# Designing a minibinder for a Lactobacillaceae HhH-GPD domain-containing protein

Target sequence: MQLTIRQLYDTMYQTMGPQGWWPADSKWEIILGAILVQNTNWRNVVPALDQLKQQTAFSPQRLHGLTADQLAPLIHSSGFYRNKSKAIAAVFNWLAQYNYDLTHIKTKLGSKLRPALLNIRGIGAETADVFLVYVFDVPIFIADSYARRLFNCLGITSTTYQQLARQVKLPADFSAAEAQEFHGLIDEFGKRYLQSANAWQTSFLAQQHATIKLTPITT

Starting binder sequence: SLKEEIQKDFRKRKRSFFLFIAINSGDDDDDSDSDKKIKEAEEQFEEYKKIYQKEIREIEKNE

A model of the two together, with the target as the first chain:
């Protein structure tokens, strides 16, 4: 059964229900979690987030007040903590230039927002797109590892984040909330059904012989 | 809105659940009581998630 992106989303939502993703108290915690989860598991991120909460209450002003050297011991459990602490410091220095006004940043930068995020030290394509979707409410597809595995099962070959991200365009009617939920559904689907070929075969998508139909890239 | 408040509350519960699992996994490997606590917490969270999903679908029916 060949599905559009809208139909894939609707099928996953109807079968799995809303997932409640990103689990956080604020958008400031989402920013931290997205940086900290790079090359690790949530199990290692959560203690680091708890330490940052105790030290800063996730105040962006207090987070900006910490140097990379002060951040590093707080986030040690997440691994790669020297690079991650520099990335956190760089992001909050950048946010400080806009007085931490996320709505203003979105409006002012518009199409320049994604390039600006990619220019921040330690922020790659996946993390930038997580920021767009969850922090700035820009509906974009996050082509993370589980998305690449799922789409490969659905007939789309890709080897890199950029290869899949270029092939998948969300429909114009996708809201930011739907883009967030789609990412959450793919994550939970991946944990349940994409750990092995046998697990995939038990999924409701494999049982429907699902394939994906993508809109051709026009430019 | 009521939907947004329910969603926000569930995300906080999920955050607390992840913290509980992280704390109890880290000590770990040698403690079957920790494995039981983790499994029980996972079951309780899945039950709550089903209630949450039912509440959200009820609201969406009336949209």
């Amino acid at each position: 059964m060949q599905l559009t992106i809208r139909q894939l989303y609707d099928t996953m939502y109807q079968t799995m229900g809303p997932q409640g993703w990103w689990p956080a108290d604020s958008k400031w915690e989402i920013i931290l979690g997205a940086i900290l989860v790079q090359n690790t598991n949530w199990r290692n991120v959560v203690p680091a987030l708890d330490q940052l909460k105790q030290q800063t209450a996730f105040s962006p002003q207090r987070l900006h007040g910490l140097t990379a050297d002060q951040l590093a011991p707080l986030i040690h459990s997440s691994g790669f903590y020297r690079n991650k602490s520099k990335a956190i410091a760089a992001v909050f220095n950048w946010l400080a230039q806009y007085n931490y006004d996320l709505t203003h940043i979105k409006t002012k930068l518009g199409s320049k927002l994604r390039p600006a995020l990619l220019n921040i030290r330690g922020i790659g394509a996946e993390t930038a797109d997580v920021f767009l979707v969850y922090v700035f409410d820009v509906p974009i597809f996050i082509a993370d590892s589980y998305a690449r595995r799922l789409f490969n099962c659905l007939g789309i070959t890709s080897t890199t984040y950029q290869q899949l991200a270029r092939q998948v365009k969300l429909p114009a009617d996708f809201s930011a909330a739907e883009a967030q939920e789609f990412h959450g559904l793919i994550d939970e689907f991946g944990k349940r059904y994409l750990q092995s070929a046998n697990a995939w075969q038990t999924s409701f998508l494999a049982q429907q012989h699902a394939t994906i139909k993508l809109t051709p890239i026009t430019t | 809105s009521l939907k947004e408040e329910i969603q926000k509350d569930f995300r906080k519960r999920k955050r607390s659940f992840f913290l509980f699992i992280a704390i109890n996994s880290g000590d770990d490997d040698d403690d079957s009581d920790s494995d039981k606590k983790i499994k029980e917490a996972e079951e309780q969270f899945e039950e709550y998630k089903k209630i949450y999903q039912k509440e959200i679908r009820e609201i969406e029916k009336n949209e």

All structures and outcomes here come from comparing computed predictions, not from measurements.

## Mutant 1

Problem: How does the starting binder fare with K to L at position 14 and R to N at position 57?

Solution: Predicted binding is much weaker, and no reliable complex emerges. Originally, K14 forms a salt bridge with target E188, and R57 hydrogen-bonds to the backbone of target Y13 and Q14. Leucine cannot form that bridge, but either substitution could be responsible.

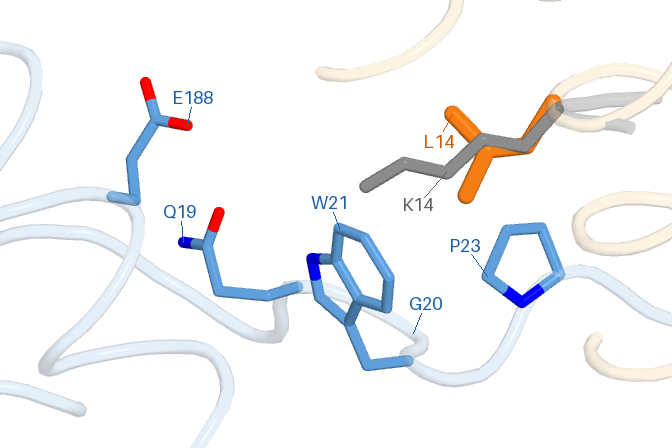
K to L at position 14 near target Q19 and E188, with the old side chain gray, the new one orange and target residues blue. These views use one predicted model apiece and draw its polar contacts as dashes; the text goes by what most predictions agree on, which may be fewer bonds.

## Mutant 2

Problem: What about R to Q at position 15 with R to Y at position 57?

Solution: This pair badly underperforms in silico, leaving the binder's placement uncertain. Neutral glutamine cannot keep R15's salt bridges to target D25 and E29, though tyrosine may share the blame.

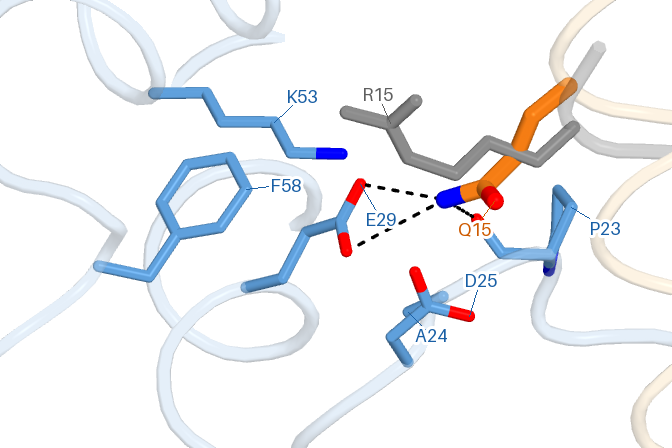
R to Q at position 15 near target D25 and E29.

## Mutant 3

Problem: What does K to N at position 14, in helix 1, do alone?

Solution: It is expected to hurt. Asparagine hydrogen-bonds to the backbone of target G20 instead of Q19, and loses target W21 and the E188 salt bridge. Lysine's reach and charge probably both matter.

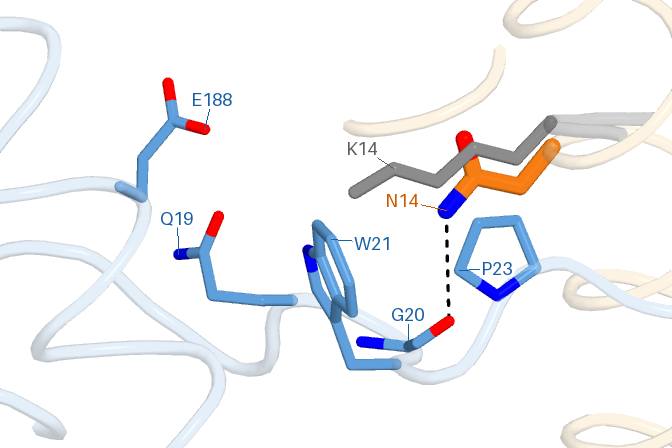
K to N at position 14 near target Q19, G20 and E188.

## Mutant 4

Problem: How do F to L at position 18 and R to M at position 57 fare together?

Solution: The mutant outperforms in silico and becomes the working design. Leucine keeps contact with target P23 but releases W21. Methionine trades arginine's backbone hydrogen bonds for packing against target Y13, Q14 and P18. A flexible nonpolar chain plausibly suits those rings, although neither substitution is isolated.

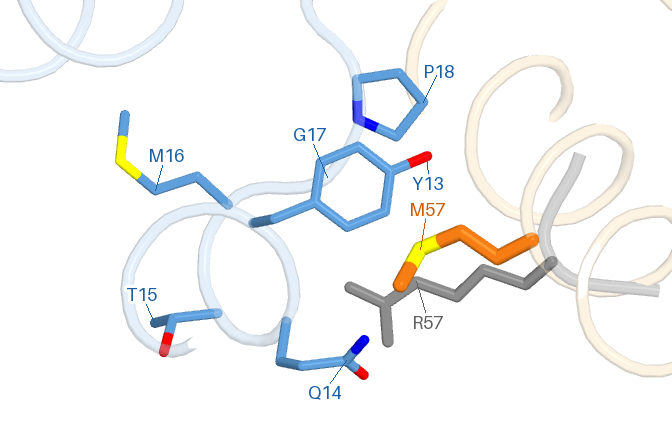
R to M at position 57 near target Y13, Q14 and P18.

## Mutant 5

Problem: What follows from R to P at position 11, within helix 1?

Solution: Predicted binding is weaker. Arginine rests against target G20, whereas proline only grazes that loop, and binder K14 loses its hydrogen bond to target Q19. Proline lacks a backbone NH and may distort the helix.

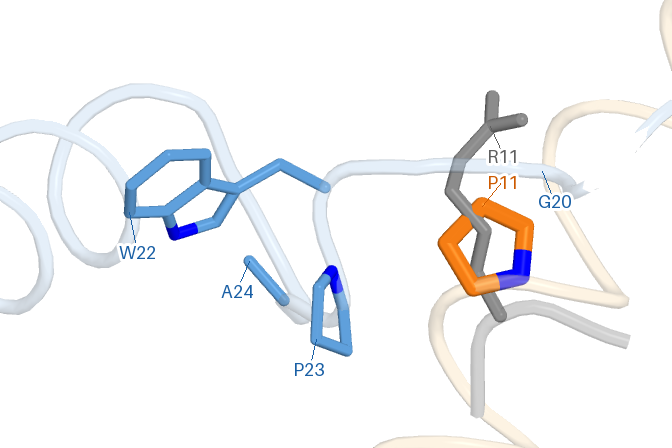
R to P at position 11 near target G20 and P23.

## Mutant 6

Problem: Does L to I at position 19, in helix 1, matter?

Solution: It is predicted to be helpful and joins the working design. Isoleucine stays against target V46 but leaves D50, while binder R15 gains packing with target D25. The branched side chain may fit better beside valine, but other contacts disappear, so the cause is unclear.

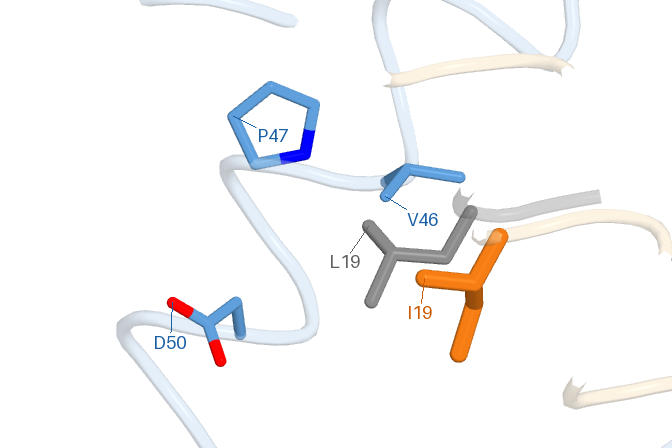
L to I at position 19 near target V46 and D50.

## Mutant 7

Problem: What happens with K to I at position 14 and K to R at position 49?

Solution: The combination is expected to hurt greatly. Isoleucine touches target G20 and P23 but forfeits the Q19 hydrogen bond and E188 salt bridge. Arginine, like the lysine it replaces, bonds to target Q19 and lies near positively charged R192. Given mutant 3, position 14 is the likelier culprit.

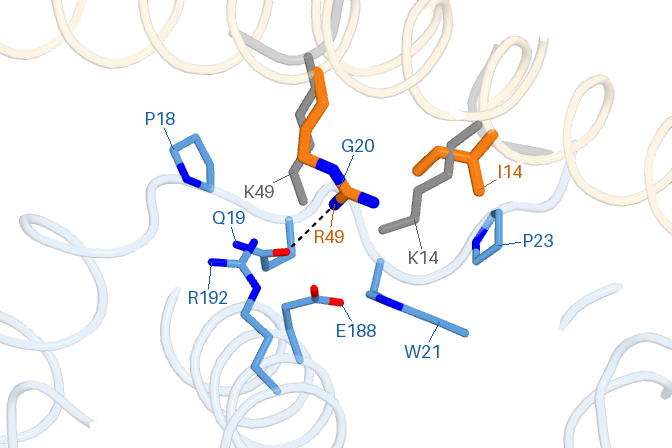
K to I at position 14 and K to R at position 49 near target Q19, E188 and R192.

## Mutant 8

Problem: How does helix 1 take A to R at position 22?

Solution: Predicted binding is far weaker. Alanine nestles against target R43 and V46, and arginine adds contact with W42. Its bulk, or its positive charge beside target R43, probably outweighs that addition.

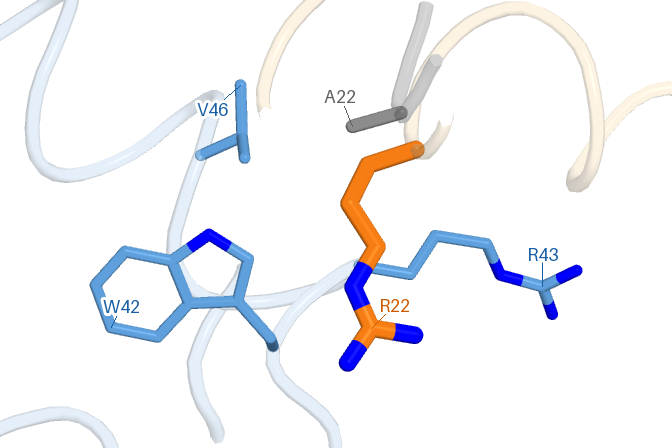
A to R at position 22 near target W42, R43 and V46.

## Mutant 9

Problem: What is the effect of R to F at position 15?

Solution: It is predicted to be very harmful. Phenylalanine lies against target P23, E29 and L49, the salt bridges to D25 and E29 vanish, and the binder shifts. A nonpolar ring seems a poor partner for this acidic patch.

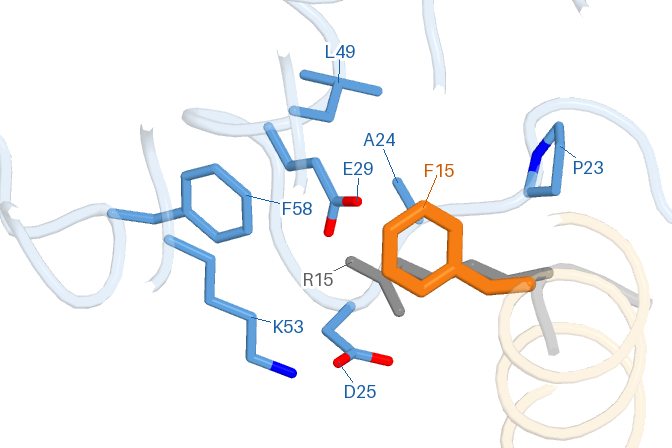
R to F at position 15 near target D25, E29 and L49.

## Mutant 10

Problem: What does Q to N at position 53, in helix 2, do?

Solution: The mutant underperforms in silico. Glutamine hydrogen-bonds to the backbone of target M16 and P18, while asparagine keeps the M16 bond and the packing but loses the P18 bond. One carbon shorter, it apparently cannot reach both.

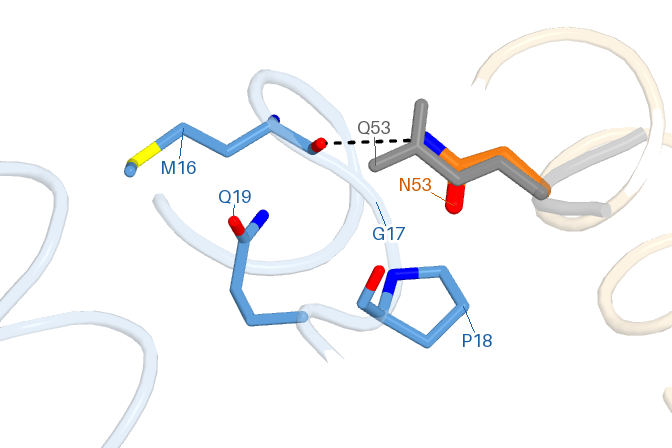
Q to N at position 53 near target M16 and P18.

## Mutant 11

Problem: How does K to N at position 12, in helix 1, compare?

Solution: It is predicted to be harmless, with no clear gain, so the working design keeps lysine. Lysine only brushes target D25, and asparagine skims A24 and D25. This position appears peripheral.

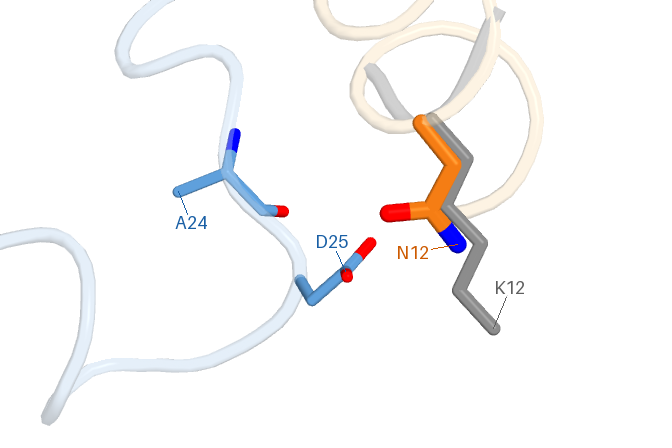
K to N at position 12 near target A24 and D25.

## Mutant 12

Problem: What comes of F to Q at position 10 with A to Q at position 22?

Solution: Predicted binding is much weaker, with no dependable docking arrangement. In the working design, F10 covers target G20, and A22 sits against target R43 and V46. Losing the ring or crowding position 22 could each explain this.

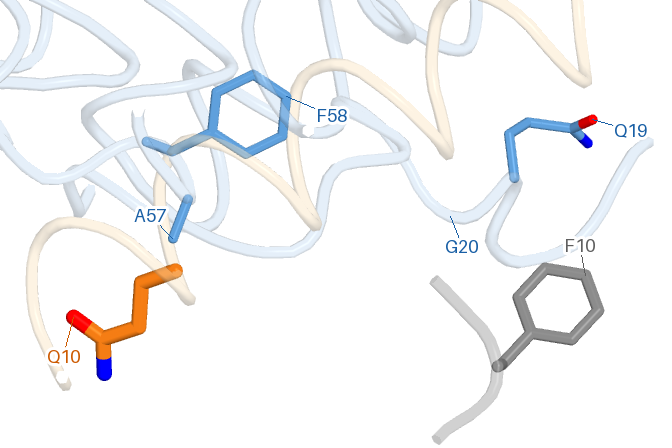
F to Q at position 10 near target Q19 and G20, with the mutant laid onto the earlier design's pose.

## Mutant 13

Problem: How do R to H at position 15 and E to S at position 60 fare?

Solution: Together they are predicted to be harmful. Mostly neutral histidine hydrogen-bonds to target E29 but forms no salt bridges. Short serine loses glutamate's hydrogen bond and packing with target Y13. Either loss may contribute.

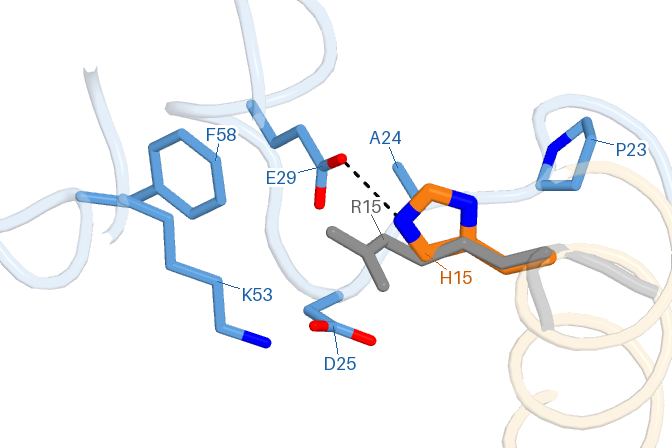
R to H at position 15 near target D25 and E29.

## Mutant 14

Problem: And R to K at position 15?

Solution: Predicted binding is about the same, and arginine stays. Lysine packs less extensively but preserves the salt bridges to target D25 and E29. Alongside the glutamine, phenylalanine and histidine mutants, this suggests that positive charge matters most here.

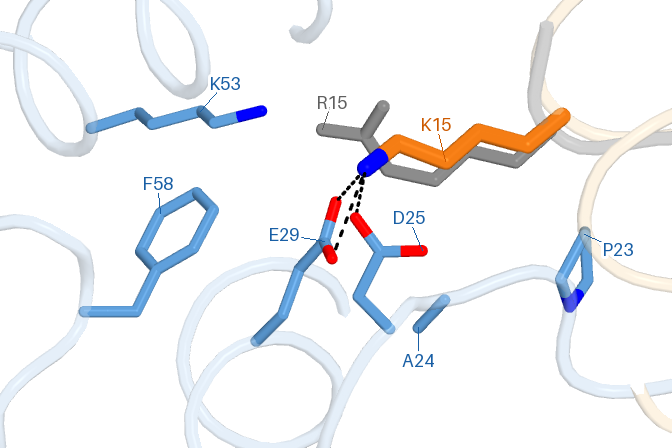
R to K at position 15 near target D25 and E29.

## Mutant 15

Problem: What results from K to N at position 49, in helix 2?

Solution: The substitution is expected to hurt. Lysine hydrogen-bonds to target Q19, whereas asparagine makes no lasting contact and the binder moves. That bond seems to outweigh any repulsion between lysine and target R192.

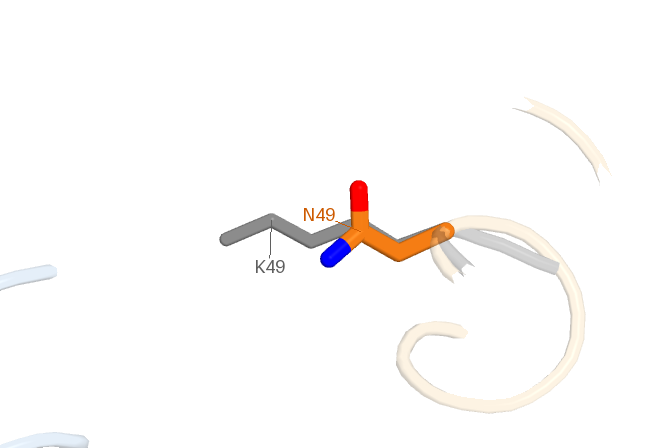
K to N at position 49, with the old binder laid onto the new pose and no target residue close enough to draw.

## The best design

Mutant 6 is best overall and far outperforms the starting binder in silico, with a confidently modelled interface. It carries F to L at position 18, L to I at position 19 and R to M at position 57.

Final binder sequence: SLKEEIQKDFRKRKRSFLIFIAINSGDDDDDSDSDKKIKEAEEQFEEYKKIYQKEIMEIEKNE

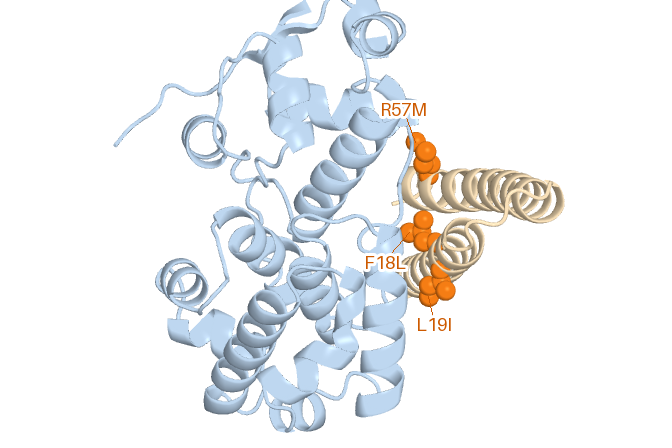
The final complex, with the target pale blue, the binder pale orange and substituted side chains as orange spheres.

## What the target wants

On binder helix 1, the predictions favor lysine at position 14, reaching target Q19 and E188, and arginine or lysine at 15, facing target D25 and E29. They also favor nonpolar packing, with binder L18 against target P23 and W42, I19 against V46, and a small alanine at 22.

On helix 2, they favor long polar side chains, with binder K49 bonding to target Q19 and Q53 to the target's M16 and P18 backbone. Binder Y52, I56 and M57 surround target P18, and binder E60 meets target Y13, though none of these is tested alone.

The predictions argue against removing the charge at binder position 14 or 15, shortening 49 or 53, placing proline at 11, or putting a large, positive side chain at 22.